Client: What is the target?

Consultant: It is a heavy-metal-associated domain-containing protein from Saliphagus, and the sequence in question may be just one domain of it.

Client: Here is the target sequence: MNEYTVRVDGMECQGCERVIRSRLTDLPGVTDVVPDADTGEVRVYGDPTRDRIRETIVDAGYDPST

The binder is a nanobody, and it starts as: EVQLQASGGGFVQPGGSLRLSCAASGATFKYGHMGWFRQAPGKEREFVSAITLISIIRHYYADSVKGRFTISRDNSKNTVYLQMNSLRAEDTATYYCAWYHGGYDSPDYAYWGQGTQVTVSS

The predicted pose of the binder on its target:
């Protein structure tokens, strides 16, 4: 079980956390998603690729910085 | 306060073209999408097209408009355009522009403009 931490610019609200969690949870291989708007970080657990995580964040309208 | 001004609607025959514009004011274009949704009488509002506002540019289209509609943006004018070609009667609707976060076709937090009417018929 892998853990990925991605920093996301623009994740500044409660709704933003919900959107990001929902989109990432739908990825194959993802077992859990823990967003934190206070730090701007999202932890993703499972076996998704970093590229898929980043593209999902972009498609939701946010900039992944890592 | 964010304000969106949509324009460019009108009456056109099938096969014709129109170009919609949506100018935004009071917004900082750093995150999210700008896009177009439409609603015909008695129907629910449906997604038409969107473009990202981040540095990574993505264009999105509903299947029903792919190949006929093209979305673009002009950052210097905070304006998004929808070029609508090969218009059909089923494209008749009020077109609303929006600035929003969330899925490109399923906004969670949105500012909506007033609609502009597009009518495709004799």
């Amino acid at each position: 079980m892998n853990e990925y931490t991605v920093r996301v610019d623009g994740m500044e609200c409660q709704g933003c956390e919900r959107v990001i969690r929902s989109r990432l949870t739908d990825l194959p291989g993802v077992t859990d998603v823990v967003p934190d708007a206070d730090t701007g970080e999202v932890r993703v657990y499972g076996d998704p690729t970093r590229d898929r995580i980043r593209e999902t964040i972009v498609d939701a309208g946010y900039d992944p910085s890592t | 306060e964010v304000q969106l001004q949509a324009s460019g609607g009108g009456f056109v025959q099938p096969g014709g073209s129109l170009r919609l514009s949506c100018a935004a004011s009071g917004a900082t274009f750093k995150y999210g999408h700008m896009g177009w949704f439409r609603q015909a009488p008695g129907k629910e509002r449906e997604f038409v097209s969107a473009i990202t506002l981040i540095s990574i540019i993505r264009h999105y289209y509903a299947d029903s408009v792919k190949g006929r509609f093209t979305i673009s943006r002009d950052n210097s004018k905070n304006t998004v355009y929808l070029q609508m070609n090969s218009l059909r009667a089923e494209d008749t609707a009020t077109y609303y522009c929006a600035w929003y976060h969330g899925g490109y076709d399923s906004p969670d937090y949105a500012y909506w403009g007033q609609g502009t009417q597009v009518t495709v018929s004799s």

Which site are we discussing?

Consultant: Numbering each chain sequentially, with no antibody scheme, the target's site takes in loop residues Asp9, Gly10, Glu12 to Gly15 and Gly61 to Asp63, plus helical residues Cys16, Val19, Arg23, Glu55 and Val58 to Ala60. The structures and all effects on binding come from computational prediction, not measurement. The starting nanobody has no reliably modelled position on the target.

Client: Each trial is compared with the parent sequence, the best design so far. What happens with Ile57 to Glu, in the binder's CDR2?

Consultant: Predicted affinity is about the same. Neither version settles into a credible complex, so swapping a hydrophobic side chain for an acid teaches little here. The parent sequence stays.

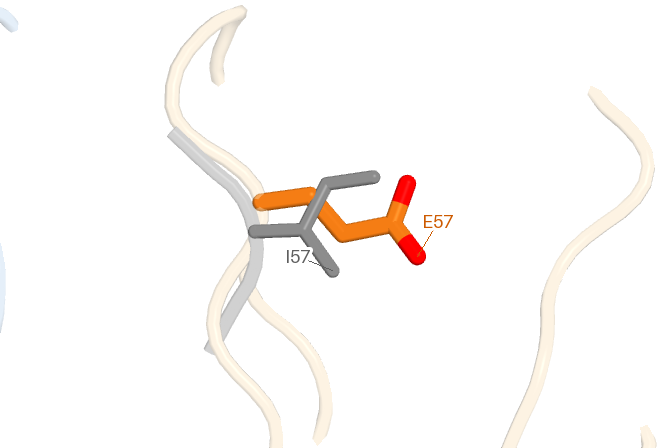
Ile57 to Glu, with the old side chain gray and the new one orange; target residues, blue in the close-ups, are too distant to appear here. Throughout, dashed lines are the polar contacts of just the one model drawn; the text counts only contacts that most of the models share.

Client: And Tyr109 to Gly, in CDR3?

Consultant: Predicted affinity is again essentially unchanged, and the tyrosine is kept. With the binder's placement uncertain either way, this cannot tell us whether the ring is dispensable.

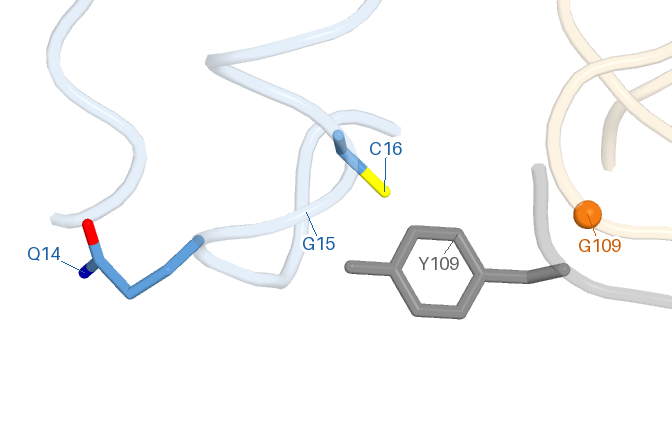
Tyr109 to Gly, with the target's Gln14, Gly15 and Cys16.

Client: What about His101 to Tyr, also in CDR3?

Consultant: Predicted affinity is higher, and this becomes the parent sequence. A well-defined complex now appears, with the tyrosine lying against the target's Val19 and Tyr62. Its larger ring probably covers that hydrophobic patch better than the more polar histidine can.

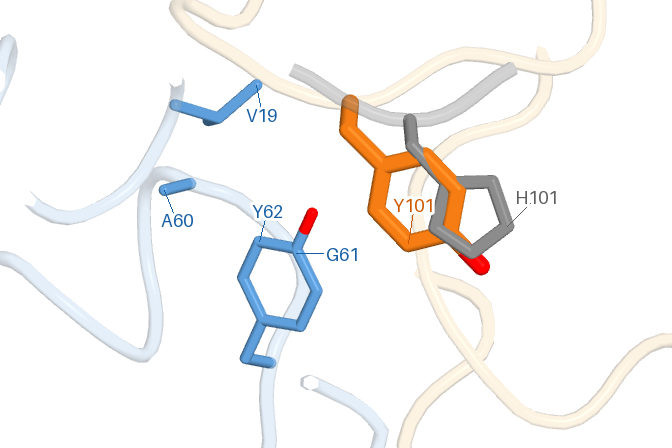
His101 to Tyr, with the target's Val19, Ala60, Gly61 and Tyr62.

Client: How do Tyr31 to Phe and His33 to Leu fare together in CDR1?

Consultant: The pair gives higher predicted affinity, and both carry forward. The ring at 31 moves from the target's Asp9 and Gly10 to Cys16 and Tyr62. Position 33 trades a hydrogen bond to the target's Asp59 backbone for contact with Gly61.

Elsewhere, the binder's Ile54 meets Gly61, its Tyr60 meets Asp59 and its Gly102 backbone bonds to Arg23, while its Arg58 loses a salt bridge to Asp59. Less polar side chains may be easier to bury here, but neither change can be credited alone.

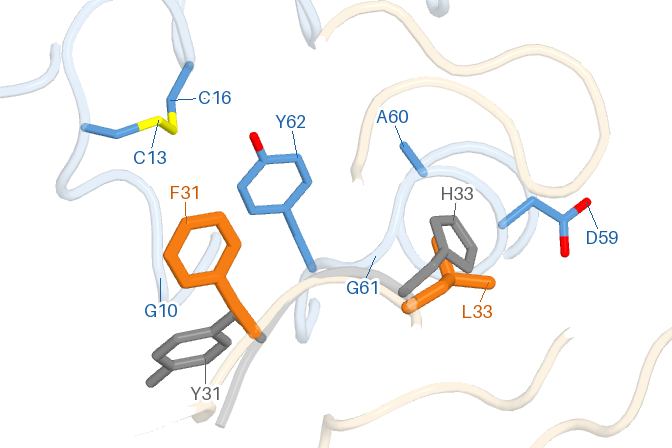
Tyr31 to Phe and His33 to Leu, with target residues including Cys16, Asp59, Gly61 and Tyr62.

Client: What does Tyr104 to Pro do in CDR3?

Consultant: It leaves predicted affinity roughly level, so it is not adopted. Tyrosine touches the target's Asp59 and forms a backbone hydrogen bond with it. Proline, which has no amide hydrogen, keeps only the touch. The binder's Phe31 also shifts from Cys16 and Tyr62 to Gly10, and its Ile54 leaves Gly61. Neither the ring at 104 nor that bond seems essential.

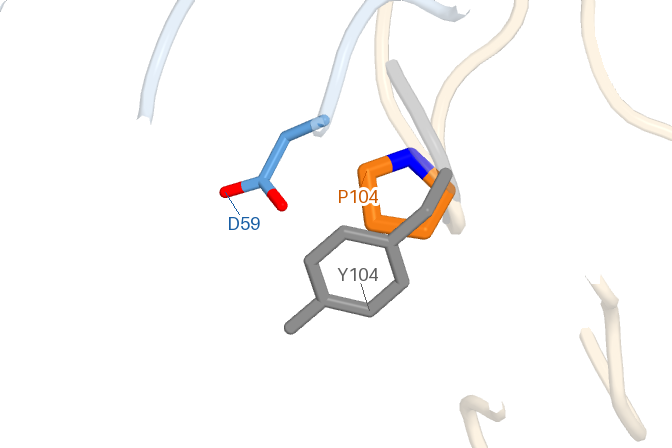
Tyr104 to Pro, beside the target's Asp59.

Client: And Ser106 to Gly, in the same loop?

Consultant: Here predicted affinity is lower, and serine stays. Serine hydrogen-bonds to the target's Arg23 through both backbone and side chain, whereas glycine retains only the backbone bond. Losing the hydroxyl, and perhaps loosening the loop, is a plausible cause, though Phe31 and other binder residues also shift.

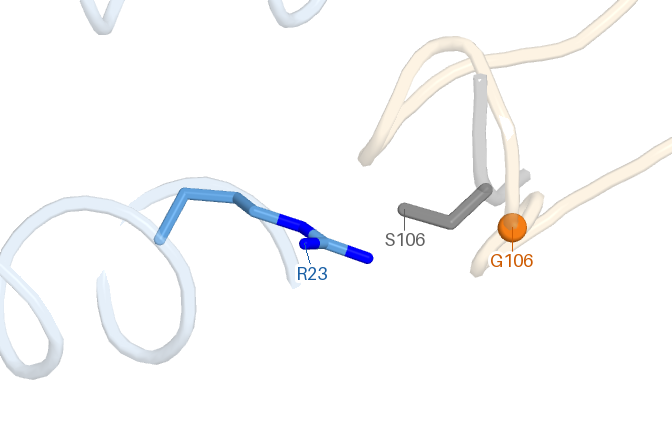
Ser106 to Gly, beside the target's Arg23.

Client: How about Ser55 to His, in CDR2?

Consultant: That has lower predicted affinity than the parent sequence and is set aside. Both residues hydrogen-bond to the target's Asp63, so the contacts do not explain the difference.

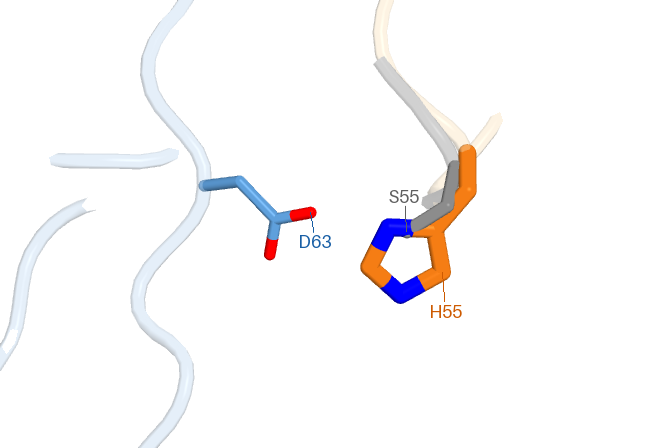
Ser55 to His, beside the target's Asp63.

Client: What comes of Gly32 to Leu, in CDR1?

Consultant: Predicted affinity is far lower, so glycine remains. Its backbone hydrogen-bonds to the backbone of the target's Gly61, and with leucine the complex is no longer reliably placed. Such a close approach of two chains probably leaves little room for a side chain.

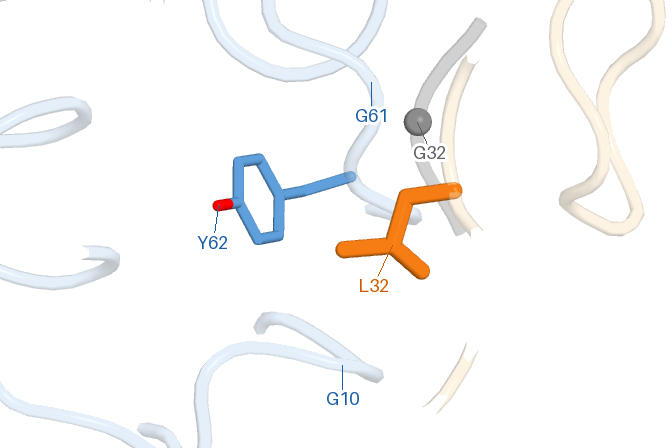
Gly32 to Leu, with the target's Gly10, Gly61 and Tyr62.

Client: And Ile54 to Glu, in CDR2?

Consultant: The prediction is for much lower affinity, and the change is dropped. Isoleucine nestles among the target's Val58, Gly61, Tyr62 and Asp63, while glutamate yields no dependable binding arrangement. Burying a negative charge against hydrophobic groups, next to an aspartate, is likely to be costly.

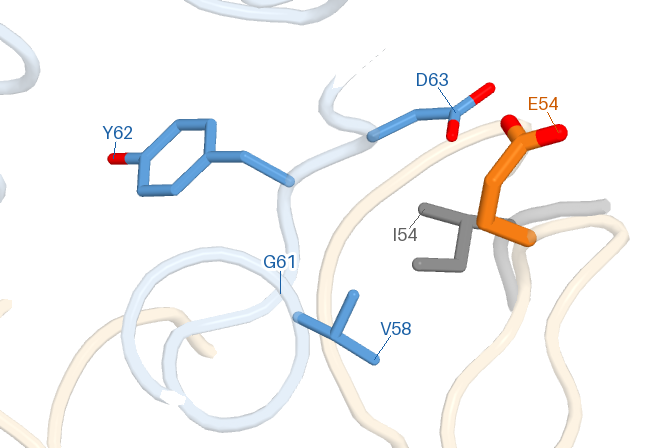
Ile54 to Glu, with the target's Val58, Gly61, Tyr62 and Asp63.

Client: What about Arg58 to Tyr, further along that loop?

Consultant: Predicted affinity comes out lower, so arginine is retained. Both side chains rest against the target's Val58, but only arginine forms a salt bridge with Glu55. This acidic stretch of helix appears to favor a positive partner. The binder's Phe31 also moves to Asp9 and Gly10, with smaller shifts nearby.

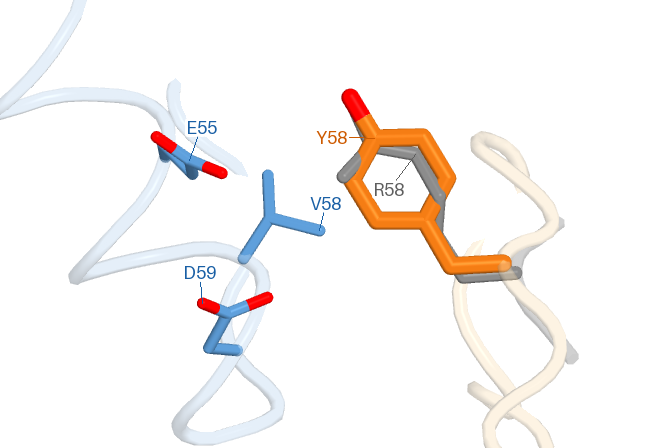
Arg58 to Tyr, with the target's Glu55, Val58 and Asp59.

Client: How does Thr52 to Leu do, also in CDR2?

Consultant: It has higher predicted affinity and becomes the new parent sequence. Threonine only grazes the target's Val58, whereas the longer, nonpolar leucine sits firmly against it, which probably accounts for the gain.

The binder's Leu33 eases off Gly61, and its Phe31 leaves Cys16 and Tyr62 for Asp9, Gly10 and Glu12. Similar movements of Phe31 accompany neutral and unfavorable changes too, so they are a poor guide to the outcome.

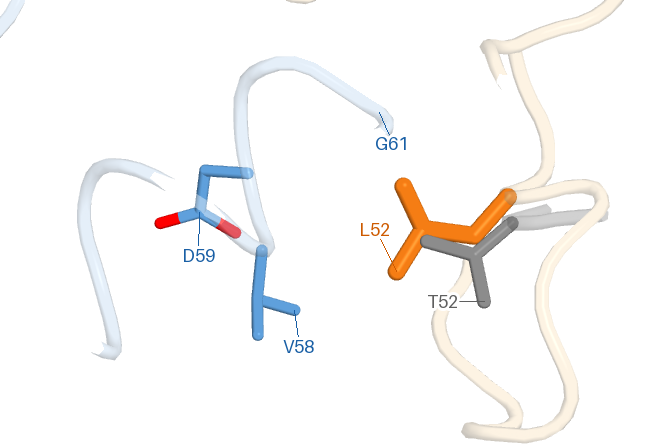
Thr52 to Leu, with the target's Val58, Asp59 and Gly61.

Client: What happens with Gly32 to Ala?

Consultant: Predicted affinity is lower, and the parent sequence stands. The backbone bond to the target's Gly61 survives. The binder's Phe31 loses Glu12, while its Leu33 gains Ala60 and its Tyr60 gains Asp59. Even a methyl group may crowd this spot or disfavor the backbone shape that glycine adopts.

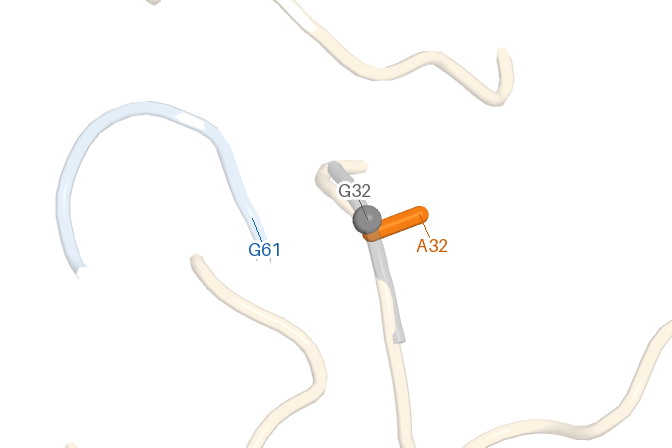
Gly32 to Ala, beside the target's Gly61.

Client: And Gly32 to Asn?

Consultant: Far lower predicted affinity rules that one out. As with leucine, no trustworthy complex remains in place of the one with the Gly61 backbone bond. Since polar and nonpolar replacements both fare badly, and little alanine does the least harm, size looks like the main constraint.

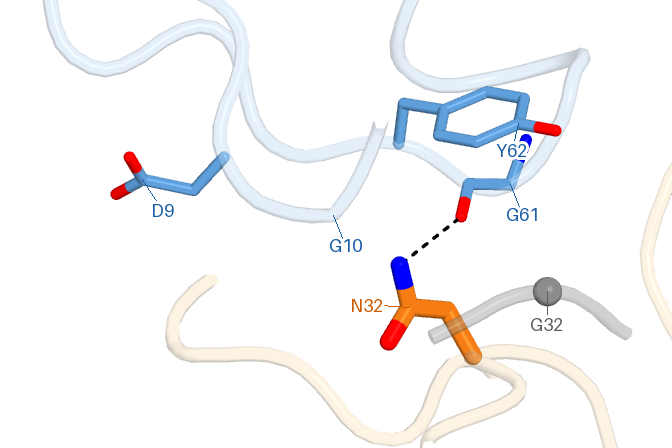
Gly32 to Asn, with the target's Asp9, Gly10, Gly61 and Tyr62.

Client: What does Gly102 to Ser do in CDR3?

Consultant: It makes predicted affinity much lower and is not kept. Glycine bonds backbone to backbone with the target's Ala60, while serine's backbone bonds to Arg23 instead. The binder's Tyr101 and Asp108 both lose Val19, which Tyr109 picks up, and Ser106 loses its backbone bond to Arg23. The added side chain seems to push the whole loop out of its fit.

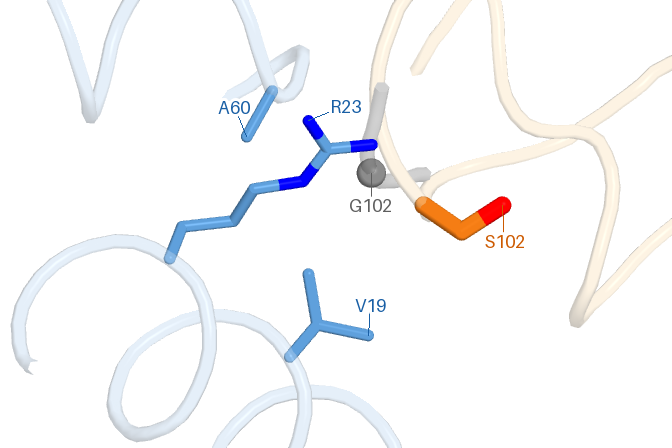
Gly102 to Ser, with the target's Val19, Arg23 and Ala60.

Client: How about Phe31 to Leu, in CDR1?

Consultant: Predicted affinity is far lower, so phenylalanine stays. Its ring spans the target's Asp9, Gly10, Glu12 and Asp63, but leucine reaches only Gly10. The binder's Tyr101 also loses Cys16 and its Tyr109 loses Cys13 and Gly15, although Ser55 gains a hydrogen bond to Asp63. A broad, flat ring seems to matter more here than hydrophobicity alone, and it may help hold CDR3 in place.

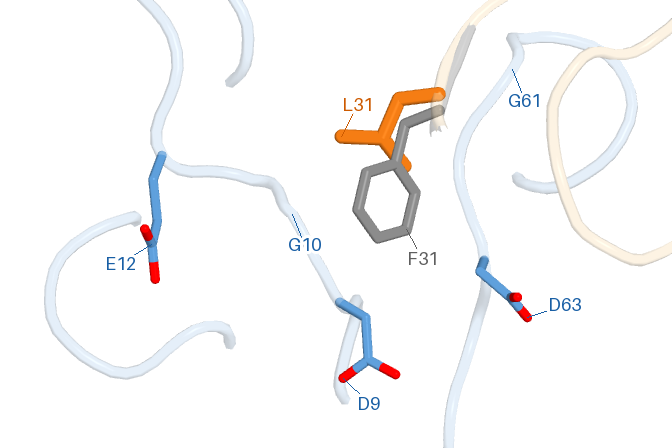
Phe31 to Leu, with the target's Asp9, Gly10, Glu12, Gly61 and Asp63.

Client: And Leu33 to Arg, in the same loop?

Consultant: This variant is much lower in predicted affinity and is discarded. Leucine only brushes the target's Asp59, Ala60 and Gly61. Arginine hydrogen-bonds to the Asp59 backbone, as the original histidine does, and the binder's Ser55 gains bonds to Asp63, but its Leu52 comes away from Val58. A long, charged side chain may disturb the neighboring packing at a cost the new bonds cannot repay.

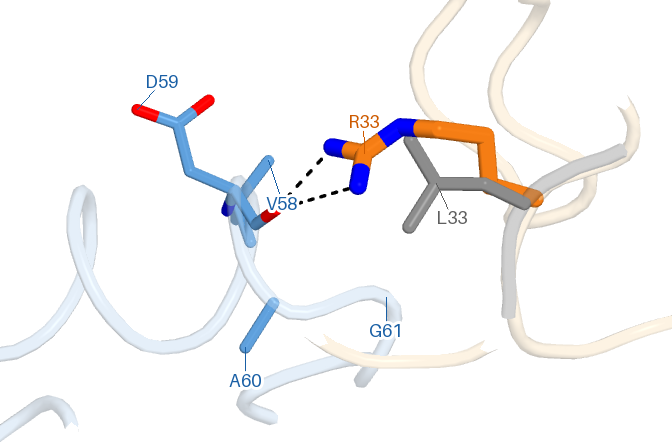
Leu33 to Arg, with the target's Val58, Asp59, Ala60 and Gly61.

Client: Which design is best overall?

Consultant: The one combining Tyr31 to Phe, His33 to Leu, Thr52 to Leu and His101 to Tyr. Its predicted affinity is far higher than the starting nanobody's, and its interface is modelled with confidence.

Its sequence is: EVQLQASGGGFVQPGGSLRLSCAASGATFKFGLMGWFRQAPGKEREFVSAILLISIIRHYYADSVKGRFTISRDNSKNTVYLQMNSLRAEDTATYYCAWYYGGYDSPDYAYWGQGTQVTVSS

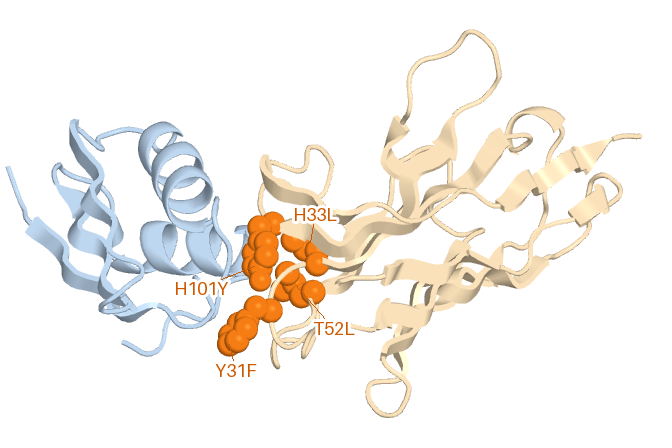
The final complex, with the target pale blue, the binder pale orange and the side chains that differ from the start as orange spheres.

Client: So what does this target want from a binder?

Consultant: The predictions favor close backbone pairing surrounded by hydrophobic packing. The binder's Gly32 and Gly102 bond to the target's Gly61 and Ala60, and both are best left without side chains. An aromatic ring at binder position 31 covers the loop around Gly10, and tyrosine at 101 lies against Cys13, Cys16, Val19 and Tyr62. Aliphatic side chains suit 52 and 54, where leucine meets Val58 and isoleucine meets Tyr62.

Around that core, the predictions favor arginine at 58, which pairs with the target's Glu55 and Asp59, and serine at 55 and 106. The binder's Asp108 forms a salt bridge with Arg23, its Tyr60 hydrogen-bonds to Asp59, and its Ile56 and Tyr109 add packing, though their worth in this complex is untested.

They argue against adding bulk at either glycine, replacing the ring at 31 with leucine, and putting an acid at 54 or arginine at 33, even where a change brings a new hydrogen bond.